A helical minibinder against a lipocalin/fatty-acid binding domain protein

The starting design is an 84-residue minibinder that lays its second and third helices against a lipocalin/cytosolic fatty-acid binding domain-containing protein from Neoheterodontei.

Target sequence: MKDLVGKWKLDWDRNDNFEEYLKAVGLNILFRKAGKAVVPTEVIEQVDDDTWSLYVTASVRHSHLKFRFGEEVHETTMDGRKCVSTFSVNDDGVLVQYQRSLNPSVPDTVITRKRSSSNLFIQEYEAVGTKVKSTRKFIRLES

Starting design: MTNAEKIQLLIDFLKRQLEVVKDDPKDVEIIELAIFALTGIKESGNPELIKDAAKHGADYIRQDLGSQKVLNLLDRHAEEYLNQ

Computed backbone of the complex, before any changes:
């Protein structure tokens, strides 16, 4: 988990299948096209021994989650979905976010975050109950 | 007018409509998300996405708005400024 600490920017050229993921979670055409254009920055910090911070900025919007493992946090996604997320770390040090949709017509999402190298982390999205997965790659800033 | 300028006019129009719909949280959210999406497309510099949004952005937004007043104004805006 500590190896994910840092400031990370989406590598625009190394997205896979993100538009199909957005379609699976019910986003309209405008937002699916914006998903091909918006380049978020993610900042991951440890606030104290038990508490972590995920700060996401993209264009004119931002979100900030403070979380403890196993504890539910309410969020509105950057694309407007109302969700309740729970974070955990698996045995491989992968950060797992189970993002439960409050709209029953929209699938839940599992988001995984794994550092692949010193300057690359991989974010994987799965629309639960579908076969739709997406991978997004982030590069470390100012290291 | 350039396609990026047409998108900015649509963004500016949407910002003005926030006061019109201020008492409808659903329409406020839809407009704020549309502004976010259009701004991201404009900032990307991607000419195909920018051209598509300049031509069709108003139509994409129309599907989600629940205010007939805003929909009528959006149609007028698109006809006057986005069809050039």
């Amino acid at each position: 988990m500590k190896d994910l600490v840092g400031k990370w920017k989406l590598d625009w050229d190394r997205n896979d299948n993100f538009e199909e993921y957005l379609k699976a979670v019910g986003l309209n055409i405008l937002f699916r096209k914006a998903g091909k254009a918006v380049v978020p920055t993610e900042v991951i910090e440890q606030v104290d021994d038990d508490t972590w911070s995920l700060y996401v900025t993209a264009s004119v919007r931002h979100s900030h989650l403070k979380f403890r493992f196993g504890e539910e946090v309410h969020e509105t996604t950057m694309d407007g979905r109302k969700c309740v997320s729970t974070f955990s770390v698996n045995d491989d040090g992968v950060l797992v976010q189970y993002q439960r949709s409050l709209n029953p017509s929209v699938p839940d999402t599992v988001i995984t975050r794994k550092r692949s190298s010193s300057n690359l982390f991989i974010q994987e999205y799965e629309a639960v109950g579908t076969k739709v997965k997406s991978t997004r790659k982030f590069i470390r800033l100012e290291s | 007018m350039t396609n990026a300028e047409k998108i900015q006019l649509l963004i500016d129009f949407l910002k003005r409509q926030l006061e019109v719909v201020k008492d409808d949280p659903k329409d406020v959210e839809i407009i704020e998300l549309a502004i976010f999406a259009l701004t991201g497309i404009k900032e990307s510099g991607n000419p195909e996405l920018i051209k598509d949004a300049a031509k069709h952005g108003a139509d994409y937004i129309r599907q989600d708005l629940g205010s007939q007043k805003v929909l009528n104004l959006l149609d007028r805006h698109a006809e006057e400024y986005l069809n050039q």

On binder helix 2, L33 lies against target F31, R61, D79 and G80, while F36 nestles among target V38, A58 through R61, and M78. Binder helix 3 follows the target's helical stretch from I29 to A37. All structures here are predicted, and every outcome comes from scoring their interfaces rather than from measurement. Mutated positions always belong to the binder.

Round 1 changes A to L at position 37 and E to S at position 43, and the variant ranks far lower than the start. Binder A37 had sat against target L30 and F31, and E43 had hydrogen-bonded to target S59. The variant cannot be placed reliably, so crowding by leucine and loss of that bond are only possible causes. The start remains the working design.

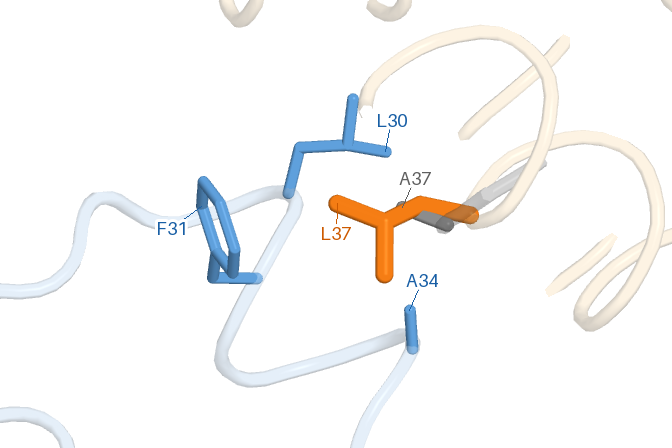
A to L at position 37 beside target L30, F31 and A34, with the old side chain gray, the new one orange and target residues blue. Each close-up shows one of several predicted models, with close polar atoms joined by dashes; the text goes by what most predictions agree on, which may be fewer bonds.

Round 2 tries L to F at position 33 and Y to F at position 60, a pair predicted to be strongly deleterious. Binder F60 keeps the tyrosine's partners, but F33 loses target R61 and G80, and nearby binder F36 loses target M78. This suggests that a rigid ring fits position 33 less well than leucine, although neither mutation is tested alone.

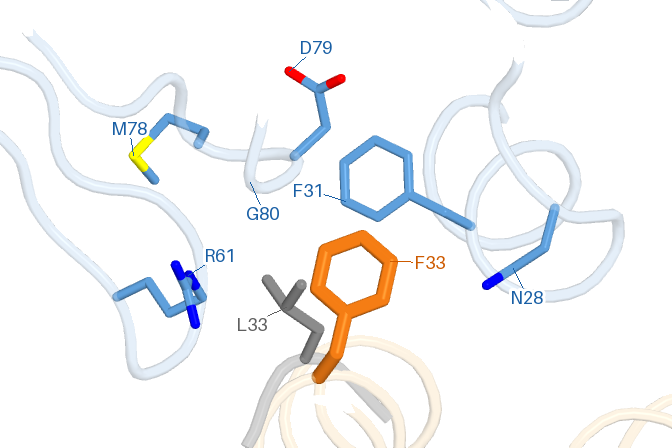
L to F at position 33, with target F31, R61, D79 and G80.

In round 3, E to T at position 29 and Y to I at position 60 together decrease predicted affinity. Short, uncharged threonine cannot keep the glutamate's salt bridge to target K82. Isoleucine still meets target I29 and L30 but no longer reaches K33, and binder L49 parts from target K36.

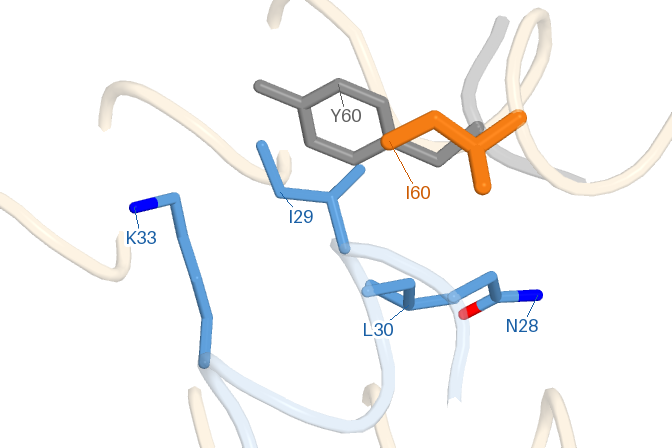
Y to I at position 60, near target I29, L30 and K33.

Round 4 brings F to I at position 36 and E to N at position 43, and greatly underperforms in silico. No dependable arrangement of the complex emerges. Isoleucine may be unable to cover the ring's broad footprint between target V38 and M78, but the glutamate that bonded to target S59 is also gone.

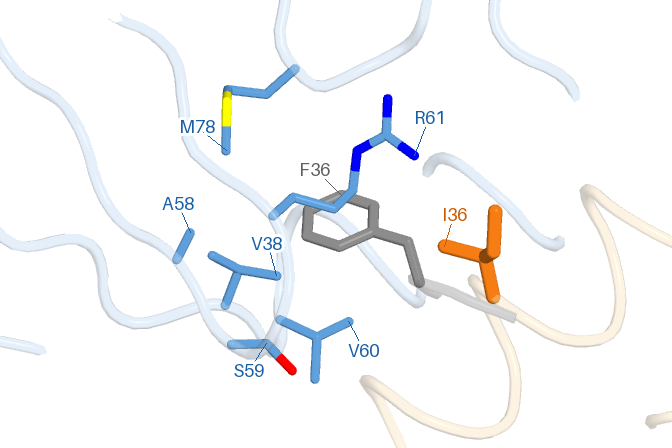
F to I at position 36, among target V38, S59, R61 and M78.

Round 5 combines F to Y at position 36, T to V at position 39 and G to A at position 57, and ranks higher. Tyrosine keeps the old ring's neighbors except target V60, and both it and binder G40 gain backbone hydrogen bonds with target S59. Valine offers target V60 a wholly nonpolar partner, while alanine grazes target L30 and may steady helix 3. Their contributions cannot be separated, and all three enter the working design.

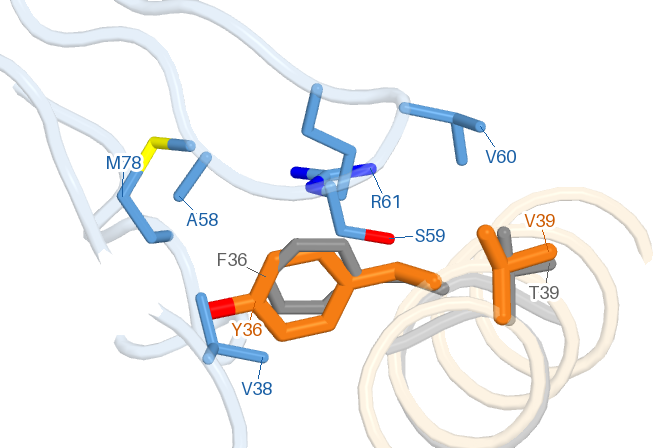
F to Y at position 36 and T to V at position 39, with target S59, V60 and R61.

With A to I at position 37 and Y to T at position 60, round 6 sees predicted affinity decrease sharply. The alanine had touched target L30 and F31, and the tyrosine target I29 and L30. The variant's placement is uncertain, as it was when position 37 last grew, hinting at little spare room there. Threonine also removes much of the surface at position 60.

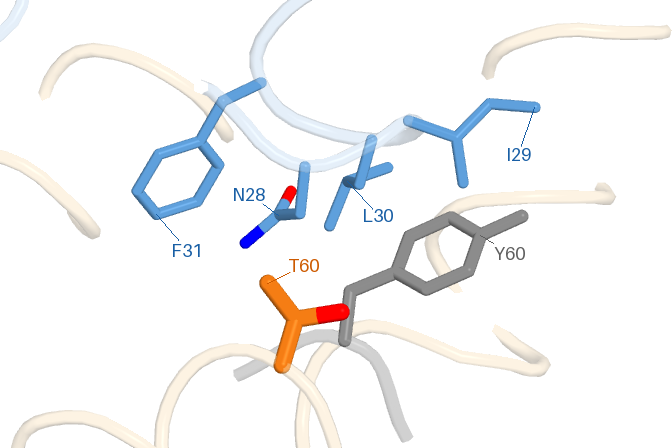
Y to T at position 60, beside target I29, L30 and F31.

Round 7 makes E to D at position 32 and Y to N at position 36, which together are predicted to be beneficial. Where glutamate only brushed target R61, the shorter aspartate forms a salt bridge. Asparagine touches just target V60 and R61, and the backbone bonds to target S59 disappear, though binder E43 now bonds to that serine and binder E48 to target K33. The new charge pair may outweigh the loss of the ring. Both mutations are carried forward.

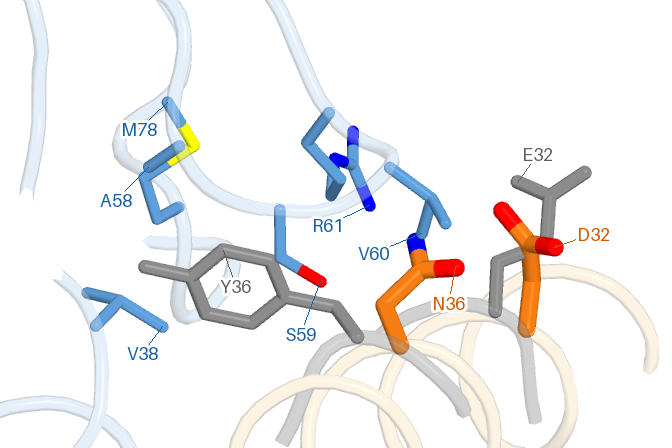
E to D at position 32 and Y to N at position 36, with target S59, V60 and R61.

Round 8 introduces A to M at position 34, L to H at position 38 and L to M at position 49, and ranks far lower. The first two sites had skimmed target L30, while binder L49 lay along target K33, K36 and A37. Added bulk or polarity near that target leucine may be unwelcome, but without a trustworthy model the cause stays open.

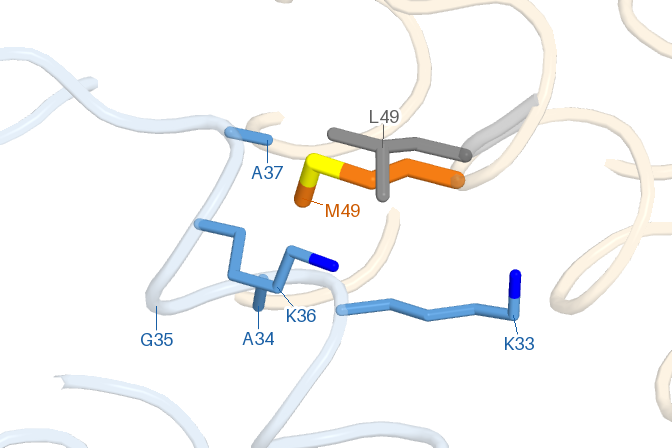
L to M at position 49, overlaid on the earlier pose, with target K33, K36 and A37.

In round 9, N to Y at position 36 and H to D at position 56 increase predicted affinity. The ring recovers target V38, A58 and M78, and the backbone bonds to target S59 return as the bonds from binder E43 and E48 lapse. Aspartate stays against target I29 and L30, as histidine did, and adds a salt bridge to target K33. Ring burial and charge pairing may both contribute, and this becomes the working design.

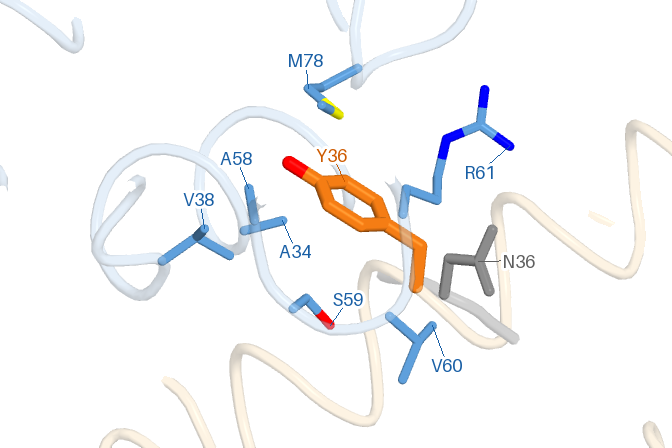
N to Y at position 36, among target V38, A58, S59 and M78.

Round 10, A to G at position 57 with K to E at position 69, is predicted to be strongly deleterious. Without its methyl group, position 57 scarcely reaches target L30; binder A37 also loses that leucine, and binder L33 loses target F31. Glycine may loosen the helix and its packing. Position 69 has no stable target partner in either form, though an effect of its charge reversal cannot be excluded.

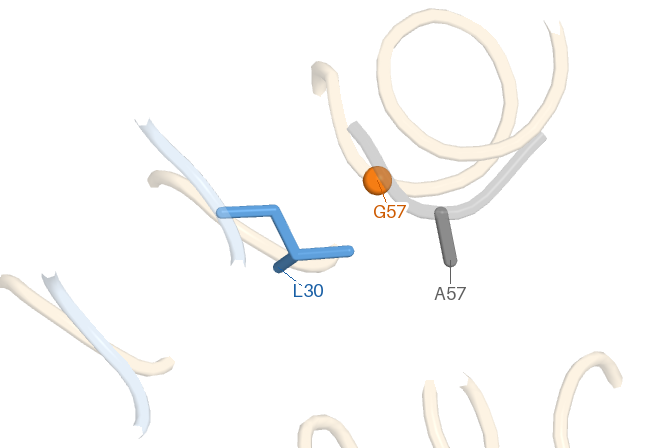
A to G at position 57, next to target L30.

Round 11 changes L to T at position 33 and I to V at position 41, and underperforms in silico. Threonine hydrogen-bonds to target R61 but gives up G80, and valine retains target K33 but not A34. Binder E29 switches its salt bridge from target K82 to R61. The new polar contacts apparently do not repay what is lost.

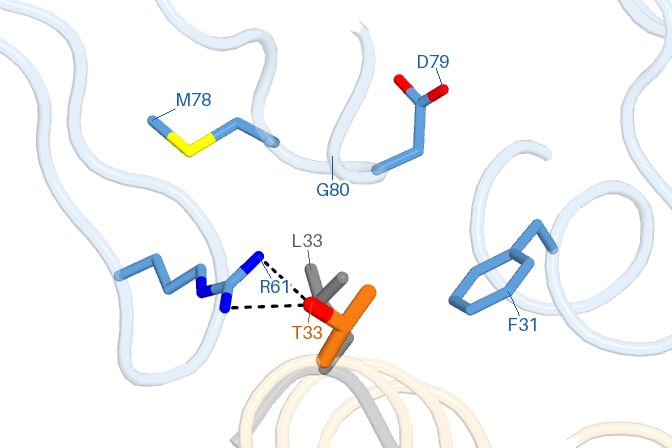
L to T at position 33, with target F31, R61, D79 and G80.

For round 12, E to Q at position 48 accompanies D to P at position 56, and the design ranks lower. Position 48 makes no lasting contact before or after. Proline forfeits the salt bridge to target K33 and the contact with target L30, which binder A57 also loses. Lacking a backbone NH, it may disturb helix 3 as well.

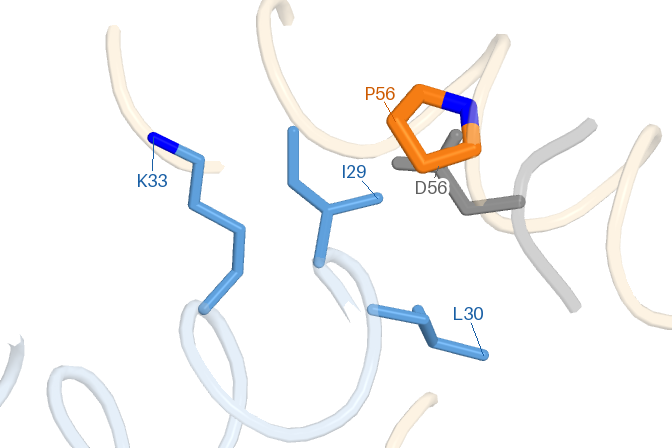
D to P at position 56, near target I29, L30 and K33.

Round 13 pairs L to F at position 49 with Y to F at position 60 and is predicted to be neutral. Binder F49 still lies along target K33, K36 and A37, and binder F60 still covers target L30 and F31. The tyrosine hydroxyl therefore seems dispensable here, and position 49 appears to have room for a ring. The working design is unchanged.

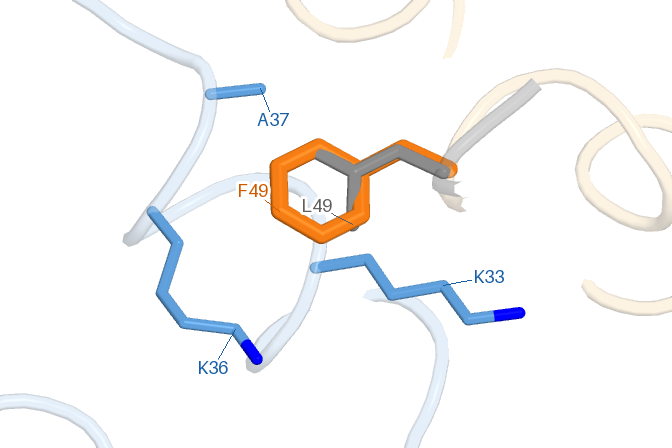
L to F at position 49, along target K33, K36 and A37.

Round 14 tests L to F at position 33 and Y to W at position 36, and predicted affinity decreases steeply. Phenylalanine keeps the leucine's partners this time. Tryptophan reaches target F31 and A34 and bonds to the backbone of target A58, but neither it nor binder G40 bonds to target S59. The larger rings may pull the helix out of register with that loop.

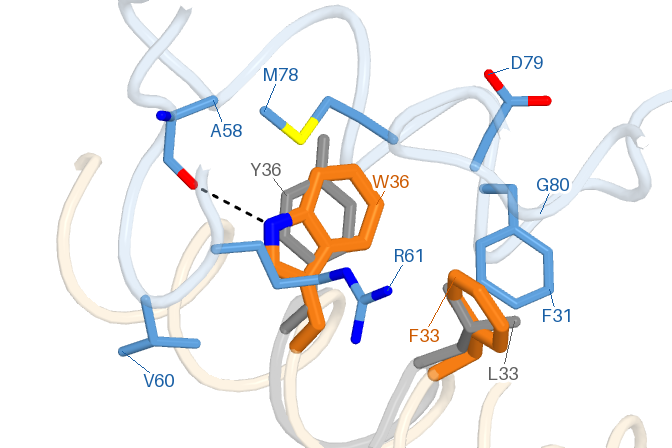
L to F at position 33 and Y to W at position 36, with target F31, A58 and R61.

Round 15 makes L to N at position 33, G to Y at position 40 and S to I at position 44, and ranks far lower. Asparagine only skims target N28 and F31, the new tyrosine meets target F31, A34 and R61, and isoleucine finds target V38 in place of A37. The binder shifts, losing its salt bridge to target K82 and drawing Y36 off target V38 and A58. A ring where glycine closely approached target S59 plausibly forces the move.

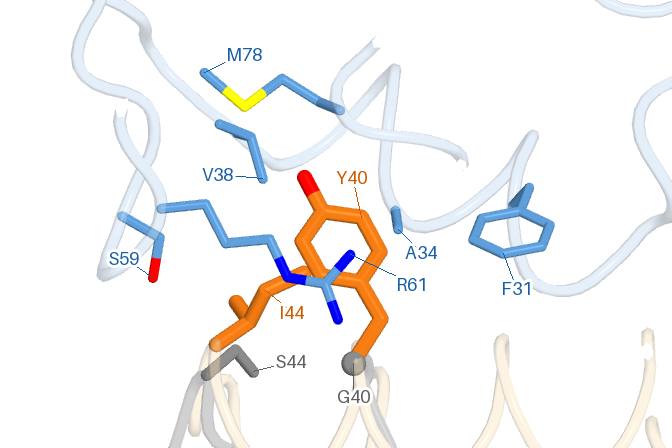
G to Y at position 40 and S to I at position 44, the old binder overlaid on the new pose, with target F31, V38 and R61.

In round 16, A to P at position 34 and D to A at position 56 are together predicted to be deleterious. Alanine keeps target L30 but loses I29 and the charge pairing with K33, and new backbone bonds to that lysine seem not to compensate. Proline makes only glancing contact and may strain helix 2.

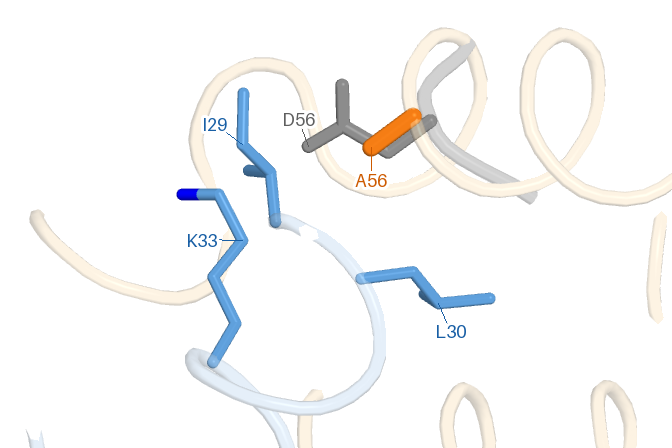
D to A at position 56, beside target I29, L30 and K33.

Round 17 applies Y to F at position 36 and D to H at position 56, and underperforms in silico by a wide margin. Phenylalanine preserves the tyrosine's contacts, including the backbone bond with target S59, whereas histidine finds no steady partner. Binder D52 takes over pairing with target K33, but binder E29 loses target K82 and binder A57 loses target L30. The contacts point more toward position 56, without isolating it.

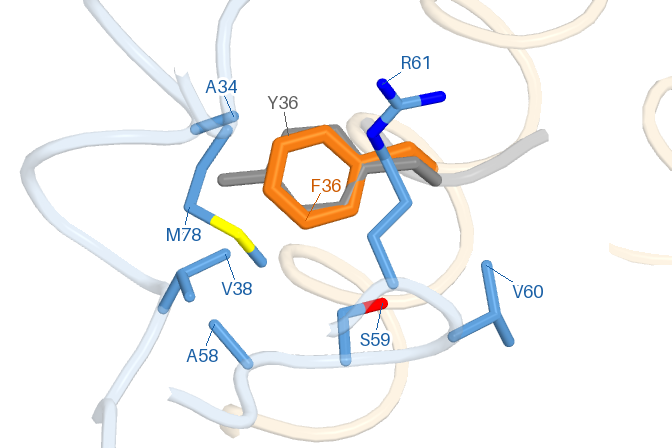
Y to F at position 36, among target V38, S59, R61 and M78.

The best design overall is that of round 9, which ranks far higher than the start and has a confidently predicted interface. It carries E to D at position 32, F to Y at position 36, T to V at position 39, H to D at position 56 and G to A at position 57.

Final design: MTNAEKIQLLIDFLKRQLEVVKDDPKDVEIIDLAIYALVGIKESGNPELIKDAAKDAADYIRQDLGSQKVLNLLDRHAEEYLNQ

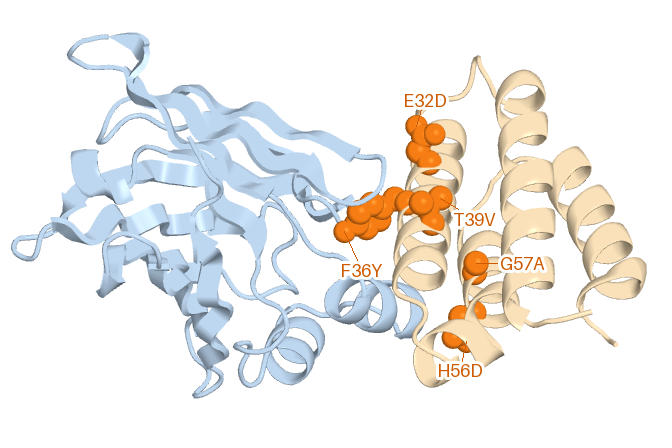
The final complex, with the target pale blue, the binder pale orange and side chains that differ from the start as orange spheres.

Against this target, the predictions favor a closely fitted, largely nonpolar center. On helix 2, that means leucine at position 33 against target F31 and R61, tyrosine at 36 between target V38 and M78, valine at 39 beside target V60, and isoleucine at 41 against target K33 and A34. Small residues appear to suit the closest approaches: alanine at 37 and 57 by target L30, and glycine at 40 by target S59. Helix 3 allows some latitude, with leucine or phenylalanine at 49 and tyrosine or phenylalanine at 60. Around this center, acidic residues at binder positions 29, 32 and 56 pair with target K82, R61 and K33, respectively.

The predictions disfavor added bulk at 37 or 40, aromatic or small polar residues at 33, isoleucine or tryptophan at 36, glycine at 57, proline in the contacting helices, and removal of the acids at 29 and 56. Because every mutation arrives with others, these preferences are inferences from combinations.